# Fitting a minibinder to a helical face of a peroxiredoxin

A tyrosine, with its broad ring and polar tip, stood on a helix at the center of the binding site. The target was a peroxiredoxin from Nitrospirota, possibly one domain of the full protein, and the binder was a minibinder of 94 residues.

Target sequence: MAAEMLGIMITKYEHPKHIVGIVKAARAAGRPVTIFLTDEGVRFTKDPTFLELITLDGVEISSCDHSRERVGIEEKADGISYGTQYNNAGMLQDSARVLVF

Starting binder sequence: NKQKARQLPPPKGAKPGLLGLEIDDPEVGQKYHAIYVFKKKPILVFDKDWRSLSLQKPDSKDNKKKRILRLKIRFRNQNGELRRLKVRVKYKRQ

This is the structural model for those sequences.
Amino acid sequence: MAAEMLGIMITKYEHPKHIVGIVKAARAAGRPVTIFLTDEGVRFTKDPTFLELITLDGVEISSCDHSRERVGIEEKADGISYGTQYNNAGMLQDSARVLVF
Amino acid sequence: NKQKARQLPPPKGAKPGLLGLEIDDPEVGQKYHAIYVFKKKPILVFDKDWRSLSLQKPDSKDNKKKRILRLKIRFRNQNGELRRLKVRVKYKRQ
């Protein structure tokens, strides 16, 4: 399981439909997906196209809590885990492949 | 021209195989915080400041017996300066 996991680190708030497409393709191929939102990428927690991924089986979404506060997003989104750079490092450790946006 | 690094204590509950580092860069008066991920193809995650990350695939040599990690890294720091550092850290067993 962990050896086949796709890790996606998102640092910019760009191209939500492209990211959703990549995640759906990975899930169709049977790969678990873990997503870490940081920097401006945390704005995806307010993006309705991206948020559809929360209900997609086999997808885990985490966000940097410090970045959330810095960009001024006061509420944490339901279905998203909030953490630190150590959580990001753990995701990278567990992922067989990593994409960075 | 070798910079020393210090192991930082991990936060409670941190997964094994993660090494927090403080790296001195006295030539430009900077200190960097990073997390080295012990895996077959190691990764260094730079926390250049509280606002952003950068990833590195370091040229690393890990002597597990002596617990000495040597890194050669190239990155652009938070002031935009291109840095080439040779880093040595003696780390404790986790």

All structures and effects described here were computed, with each outcome decided by a prediction and none by an experiment.

In the starting model, that tyrosine, target Y86, lay against binder P11, L18 and I35. Binder L18, I35 and V37 covered target A89, while binder I43 met target L92. Binder K15 formed a salt bridge with target D94, and binder P16 and K39 made hydrogen bonds nearby. Elsewhere, binder W50 lay against target R70, and binder L53 reached target M9 and Q85.

Each step made one or more replacements in the binder and was compared with the baseline, the best design up to that point.

## The loop around W50 and the central strands

Step 1 made the replacement R51->K, which left predicted binding essentially unchanged. The arginine, in a loop, had only grazed target D39 and R70, and the lysine kept the positive charge without finding a steady partner. Binder L55 gained a contact with target L92, to no evident benefit, and the starting design remained the baseline.

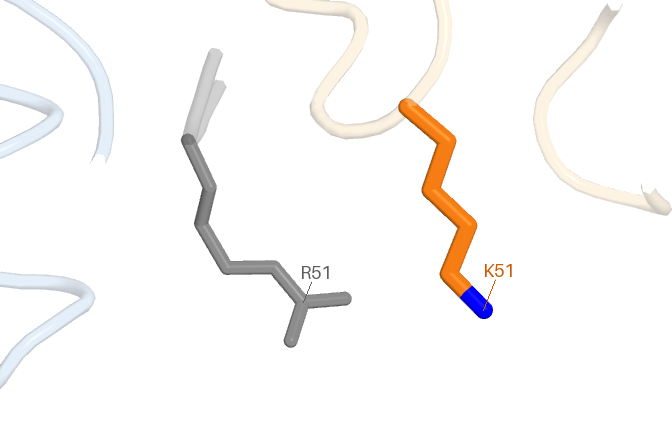
R51->K, with the old binder laid onto the new pose and no target residue near enough to draw; in close-ups the old side chain is gray, the new one orange and target residues blue. Only one of the repeated predictions is pictured each time, with dashes for its possible hydrogen bonds; some don't hold up in repeat predictions, and the text doesn't count them.

Step 2 combined I35->L, V37->Y and S52->E, and the modelled interface deteriorated. On the third strand, I35 had rested on target Q85, Y86 and A89, and V37 on A89 and Q93; loop residue S52 had brushed target D39. The variant could not be placed reliably. A tyrosine may have crowded the helix, or a glutamate may have been repelled by D39, but the effects could not be separated. None was kept.

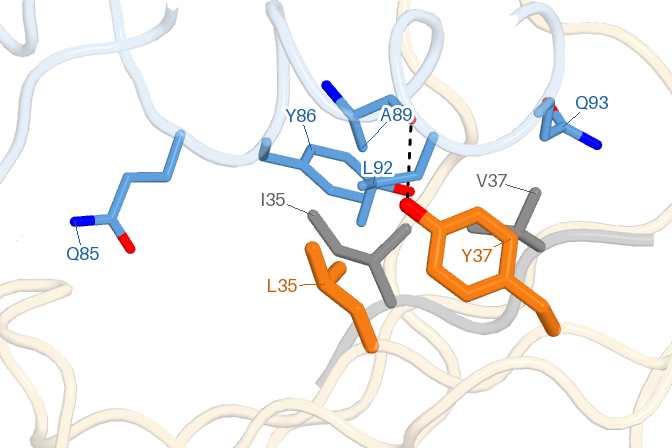
I35->L and V37->Y, with target Q85, Y86, A89, L92 and Q93.

In step 3, L18->V, I43->K and R51->Y together were predicted to impair binding severely. L18, on the second strand, had covered target Y86 and A89, and I43, on the fourth, had met target L92, whereas R51 had been marginal. No dependable arrangement emerged. Shortening one nonpolar side chain and charging another plausibly spoiled the packing, although the tyrosine could also have contributed. The set was discarded.

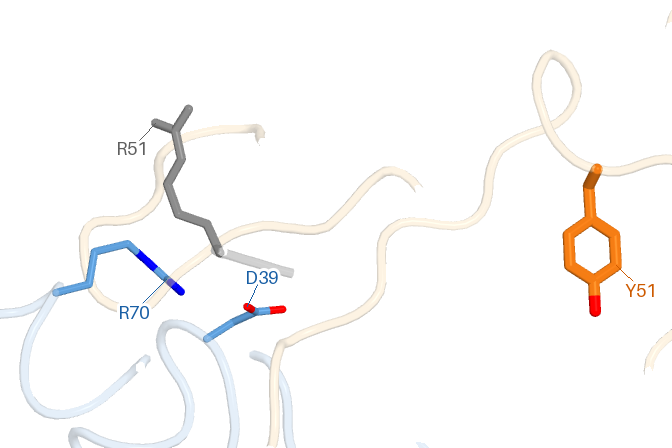
R51->Y, with the variant laid onto the earlier design's pose beside target D39 and R70.

Step 4 tested I35->R alone, and the calculation strongly disfavored it. Isoleucine had fitted against target Q85, Y86 and A89; with arginine, the binder's position became uncertain. Burying a charge costs favorable interactions with water, and these neutral residues probably offered little in return. I35 stayed.

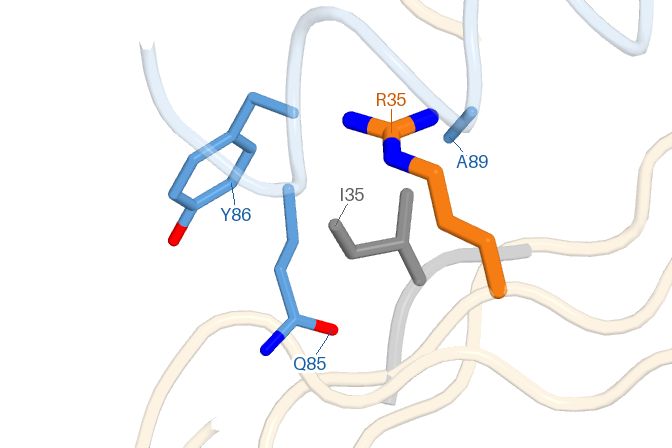
I35->R, with target Q85, Y86 and A89.

Step 5 introduced S52->F, which was predicted to improve binding. Where serine had only skimmed target D39, phenylalanine packed against target M9 and T11, and a backbone hydrogen bond linked the residue to D39. The ring seemed to cover a partly nonpolar surface beyond the reach of serine, perhaps also settling the loop for the hydrogen bond. This variant became the baseline.

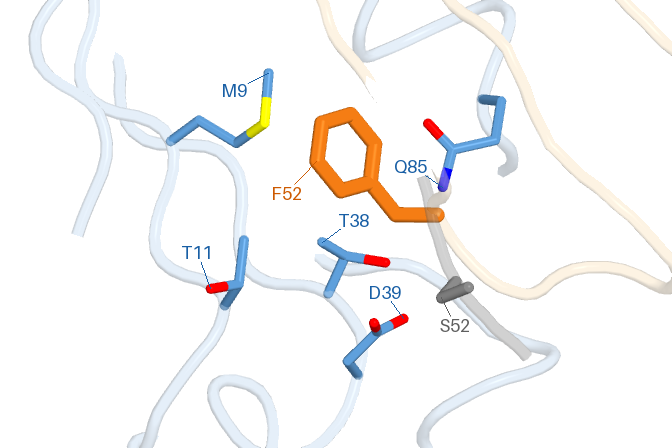
S52->F, with target M9, T11, T38, D39 and Q85.

## The surface facing the Y86 helix

With P16->L in step 6, the modelled interface deteriorated sharply. This loop proline had made a backbone hydrogen bond with target Q93, and the leucine variant had no trustworthy placement. Leucine has the same backbone carbonyl, so the likelier loss was the rigidity of proline, which may have held the loop in shape. P16 was retained.

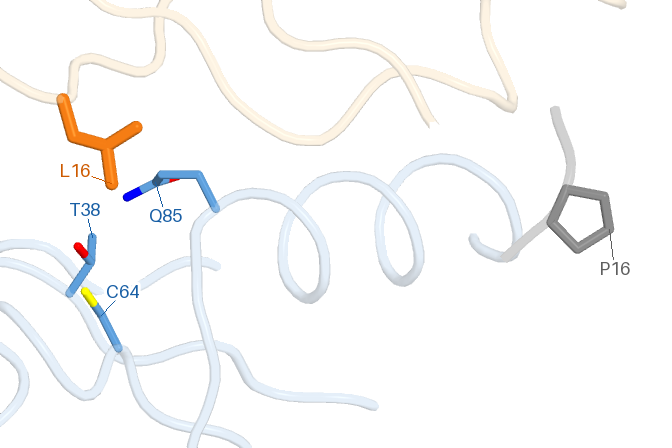
P16->L, with the variant laid onto the earlier design's pose and target T38, C64 and Q85 drawn.

The replacement in step 7, L18->H, was expected to hurt binding greatly. Leucine had lain across target Y86 and A89, but the histidine variant yielded no clear binding geometry. A flat, polar imidazole was probably a poor substitute for an aliphatic group against a tyrosine ring and an alanine methyl. The baseline stood.

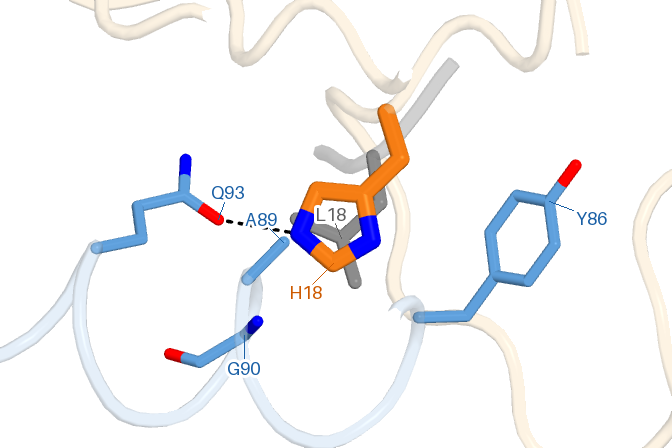
L18->H, with target Y86, A89, G90 and Q93.

Step 8 tried I35->W, which was disfavored by the calculation, though less heavily than arginine had been. The packing on target Q85, Y86 and A89 gave way to an uncertain complex. Tryptophan preserved nonpolar character but was presumably too bulky for the space, and it was not adopted.

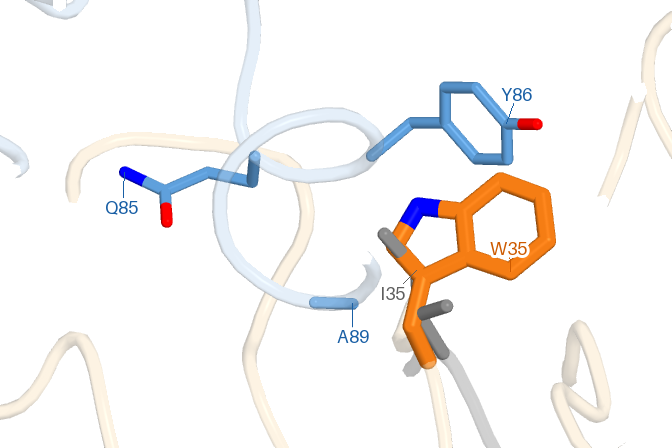
I35->W, with target Q85, Y86 and A89.

In step 9, L8->Q was predicted to impair binding greatly. L8, in a loop, had made only glancing contact with target Y86, and the variant could not be positioned with confidence. So light a contact did not explain so large an effect; the leucine may have supported the binder's own structure. It was kept.

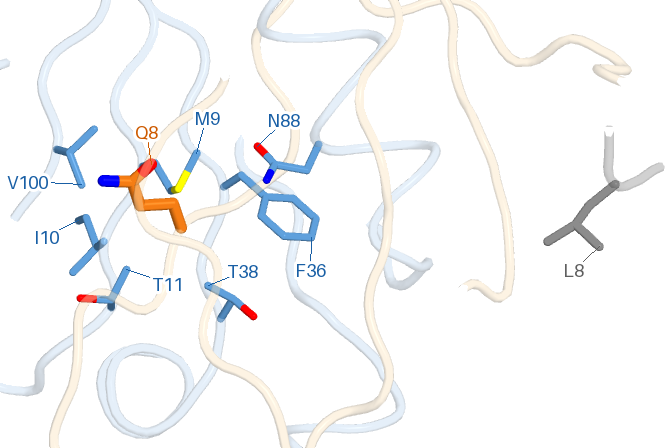
L8->Q, with the variant laid onto the earlier design's pose among target residues including M9, T11, F36, N88 and V100.

Step 10 made the replacement I35->E, and the modelled interface deteriorated badly. No reliable contacts succeeded those with target Q85, Y86 and A89. Charges of both signs had now fared poorly here, suggesting that the difficulty lay in burying any charge. The variant was dropped.

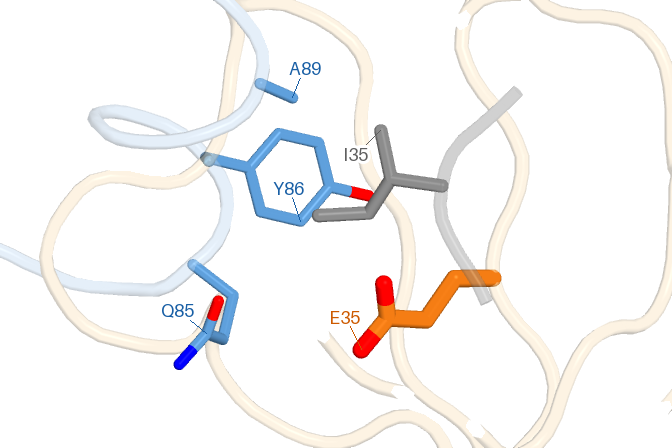
I35->E, with the variant laid onto the earlier design's pose beside target Q85, Y86 and A89.

Step 11, L18->N, was strongly disfavored by the calculation. Leucine's contacts with target Y86 and A89 were exchanged for a poorly defined complex. Asparagine resembles leucine in outline but ends in an amide, so this result, like that for histidine, pointed to a need for nonpolar surface. L18 remained.

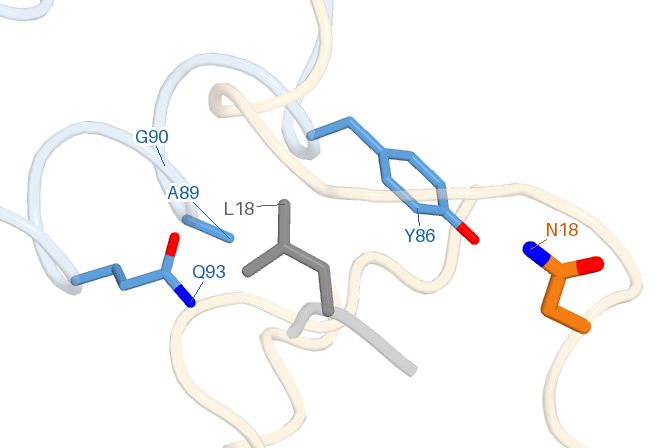
L18->N, with the variant laid onto the earlier design's pose beside target Y86, A89, G90 and Q93.

Step 12 joined K39->M, D47->N and D49->L, a combination expected to hurt binding severely. Loop residue K39 had donated hydrogen bonds to the backbone of target L92 and S95. D47, on the fourth strand, had lightly touched target Q85, as loop residue D49 had target R70. The variant found no convincing position. A methionine side chain cannot replace lysine as a donor, which offered one explanation, but no replacement was isolated. All were set aside.

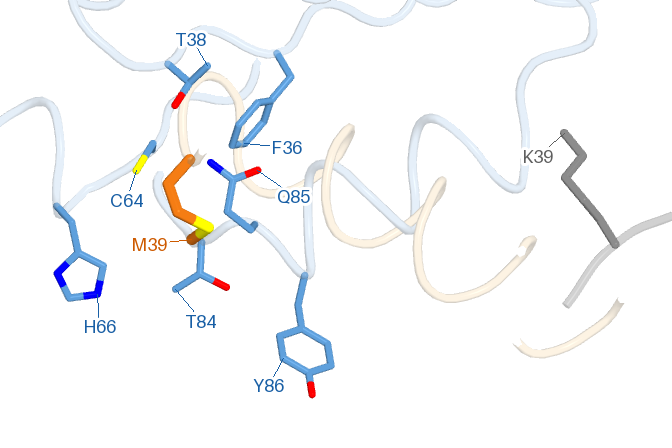
K39->M, with the variant laid onto the earlier design's pose among target residues including H66, T84, Q85 and Y86.

For I35->G in step 13, the prediction was a large impairment of binding. Glycine removed the side chain that had met target Q85, Y86 and A89, and the binder's placement became unreliable. It probably left a cavity and loosened the strand. With the arginine, glutamate and tryptophan results, this suggested that the position needed a nonpolar group of moderate size. The baseline was unchanged.

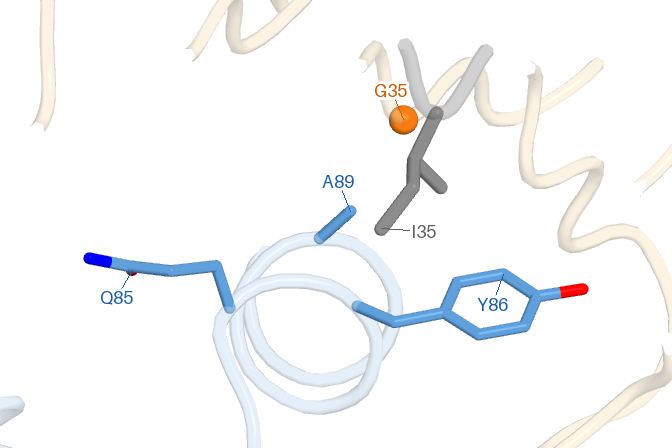
I35->G, with target Q85, Y86 and A89.

## The supporting strands and the rim near R70

Step 14 brought together K4->E, R6->K and L21->F, and the modelled interface improved greatly. These positions lay on the first strand, in a loop and on the second strand, respectively, and none had steady contact with the target before or after. New packing appeared elsewhere: binder H33 on target Y86, binder V45 on target A89, and binder W50 on target T84. The replacements may have adjusted how the binder presented its strands, but the contacts did not reveal which one mattered. All three joined F52 in the baseline.

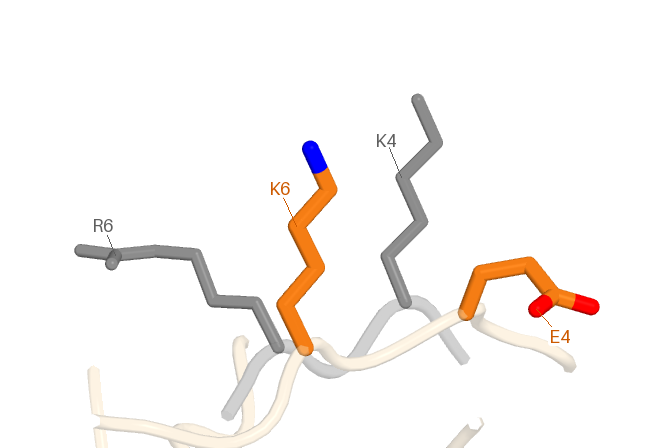
K4->E and R6->K, with no target residue near enough to draw.

In step 15, G20->K was expected to hurt binding greatly. The glycine, on the second strand, had just reached target Y86, and the lysine variant gave no dependable model of the complex. The absence of a side chain may have left room for the tyrosine ring, which a long, charged group would obstruct. G20 was preserved.

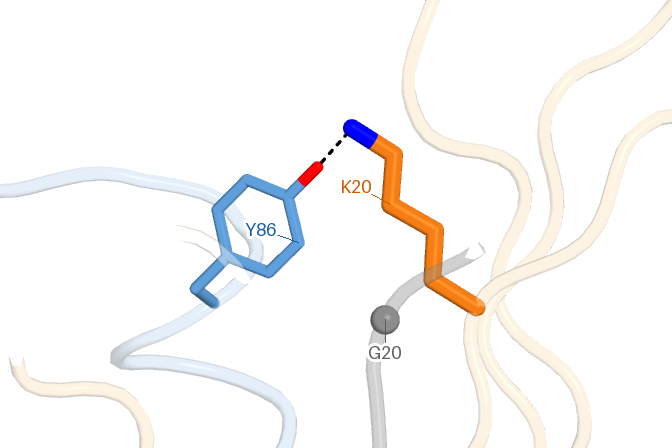
G20->K, with target Y86.

Step 16 introduced D49->N, which was predicted to improve binding greatly. Aspartate had merely brushed target R70, whereas the asparagine residue was joined to it by a backbone hydrogen bond. Farther away, binder K40 gained hydrogen bonds to the backbone of target Q93 and S95, and binder P42 took over from I43 against target L92. Binder H33 lost its contact with target Y86, and binder K39 its bond to the L92 backbone.

Removing a negative charge near an arginine might have seemed costly, but D49 had formed no salt bridge with it. The neutral amide perhaps let the loop settle differently and shifted the whole binder. Leucine had also removed this charge in step 12, but alongside other replacements, so whether neutrality alone sufficed remained open. N49 was carried forward.

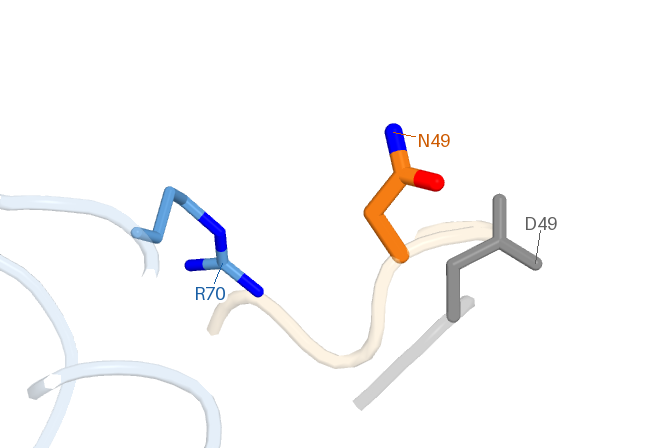
D49->N, with target R70.

## The whole interface

The best design carried K4->E, R6->K, L21->F, D49->N and S52->F. It was strongly favored over the start by the calculation, and its interface was predicted with confidence.

Final binder sequence: NKQEAKQLPPPKGAKPGLLGFEIDDPEVGQKYHAIYVFKKKPILVFDKNWRFLSLQKPDSKDNKKKRILRLKIRFRNQNGELRRLKVRVKYKRQ

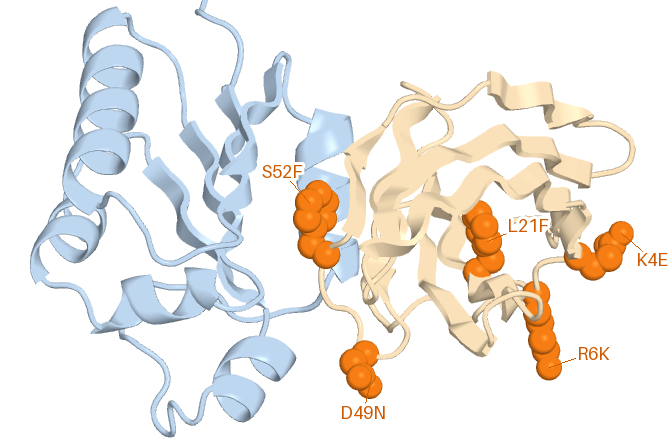
The whole final complex, with the target pale blue, the binder pale orange and side chains that differ from the start as orange spheres.

The predictions favored a close nonpolar fit over the target helix bearing Q85, Y86, A89 and L92. Medium aliphatic side chains at binder positions 18, 35 and 37 formed its center, with P11, P42, L44, F46 and L55 extending the packing in the final model. Polar links secured the end of the helix: binder K15 paired with target D94, P16 bonded to target Q93, and a lysine, finally K40, donated hydrogen bonds to the target backbone.

In the binder loop facing target R70 and D39, the calculation preferred a neutral amide to aspartate at position 49, and an aromatic ring to serine at 52, where phenylalanine finally covered target M9, T11 and V100. Position 51 accepted either arginine or lysine. Around the core, the predictions favored keeping L8, the rigid P16 and the small G20, and taking E4, K6 and F21 as a group. They weighed against polar side chains at position 18, and against charge, great bulk or the loss of the side chain at position 35.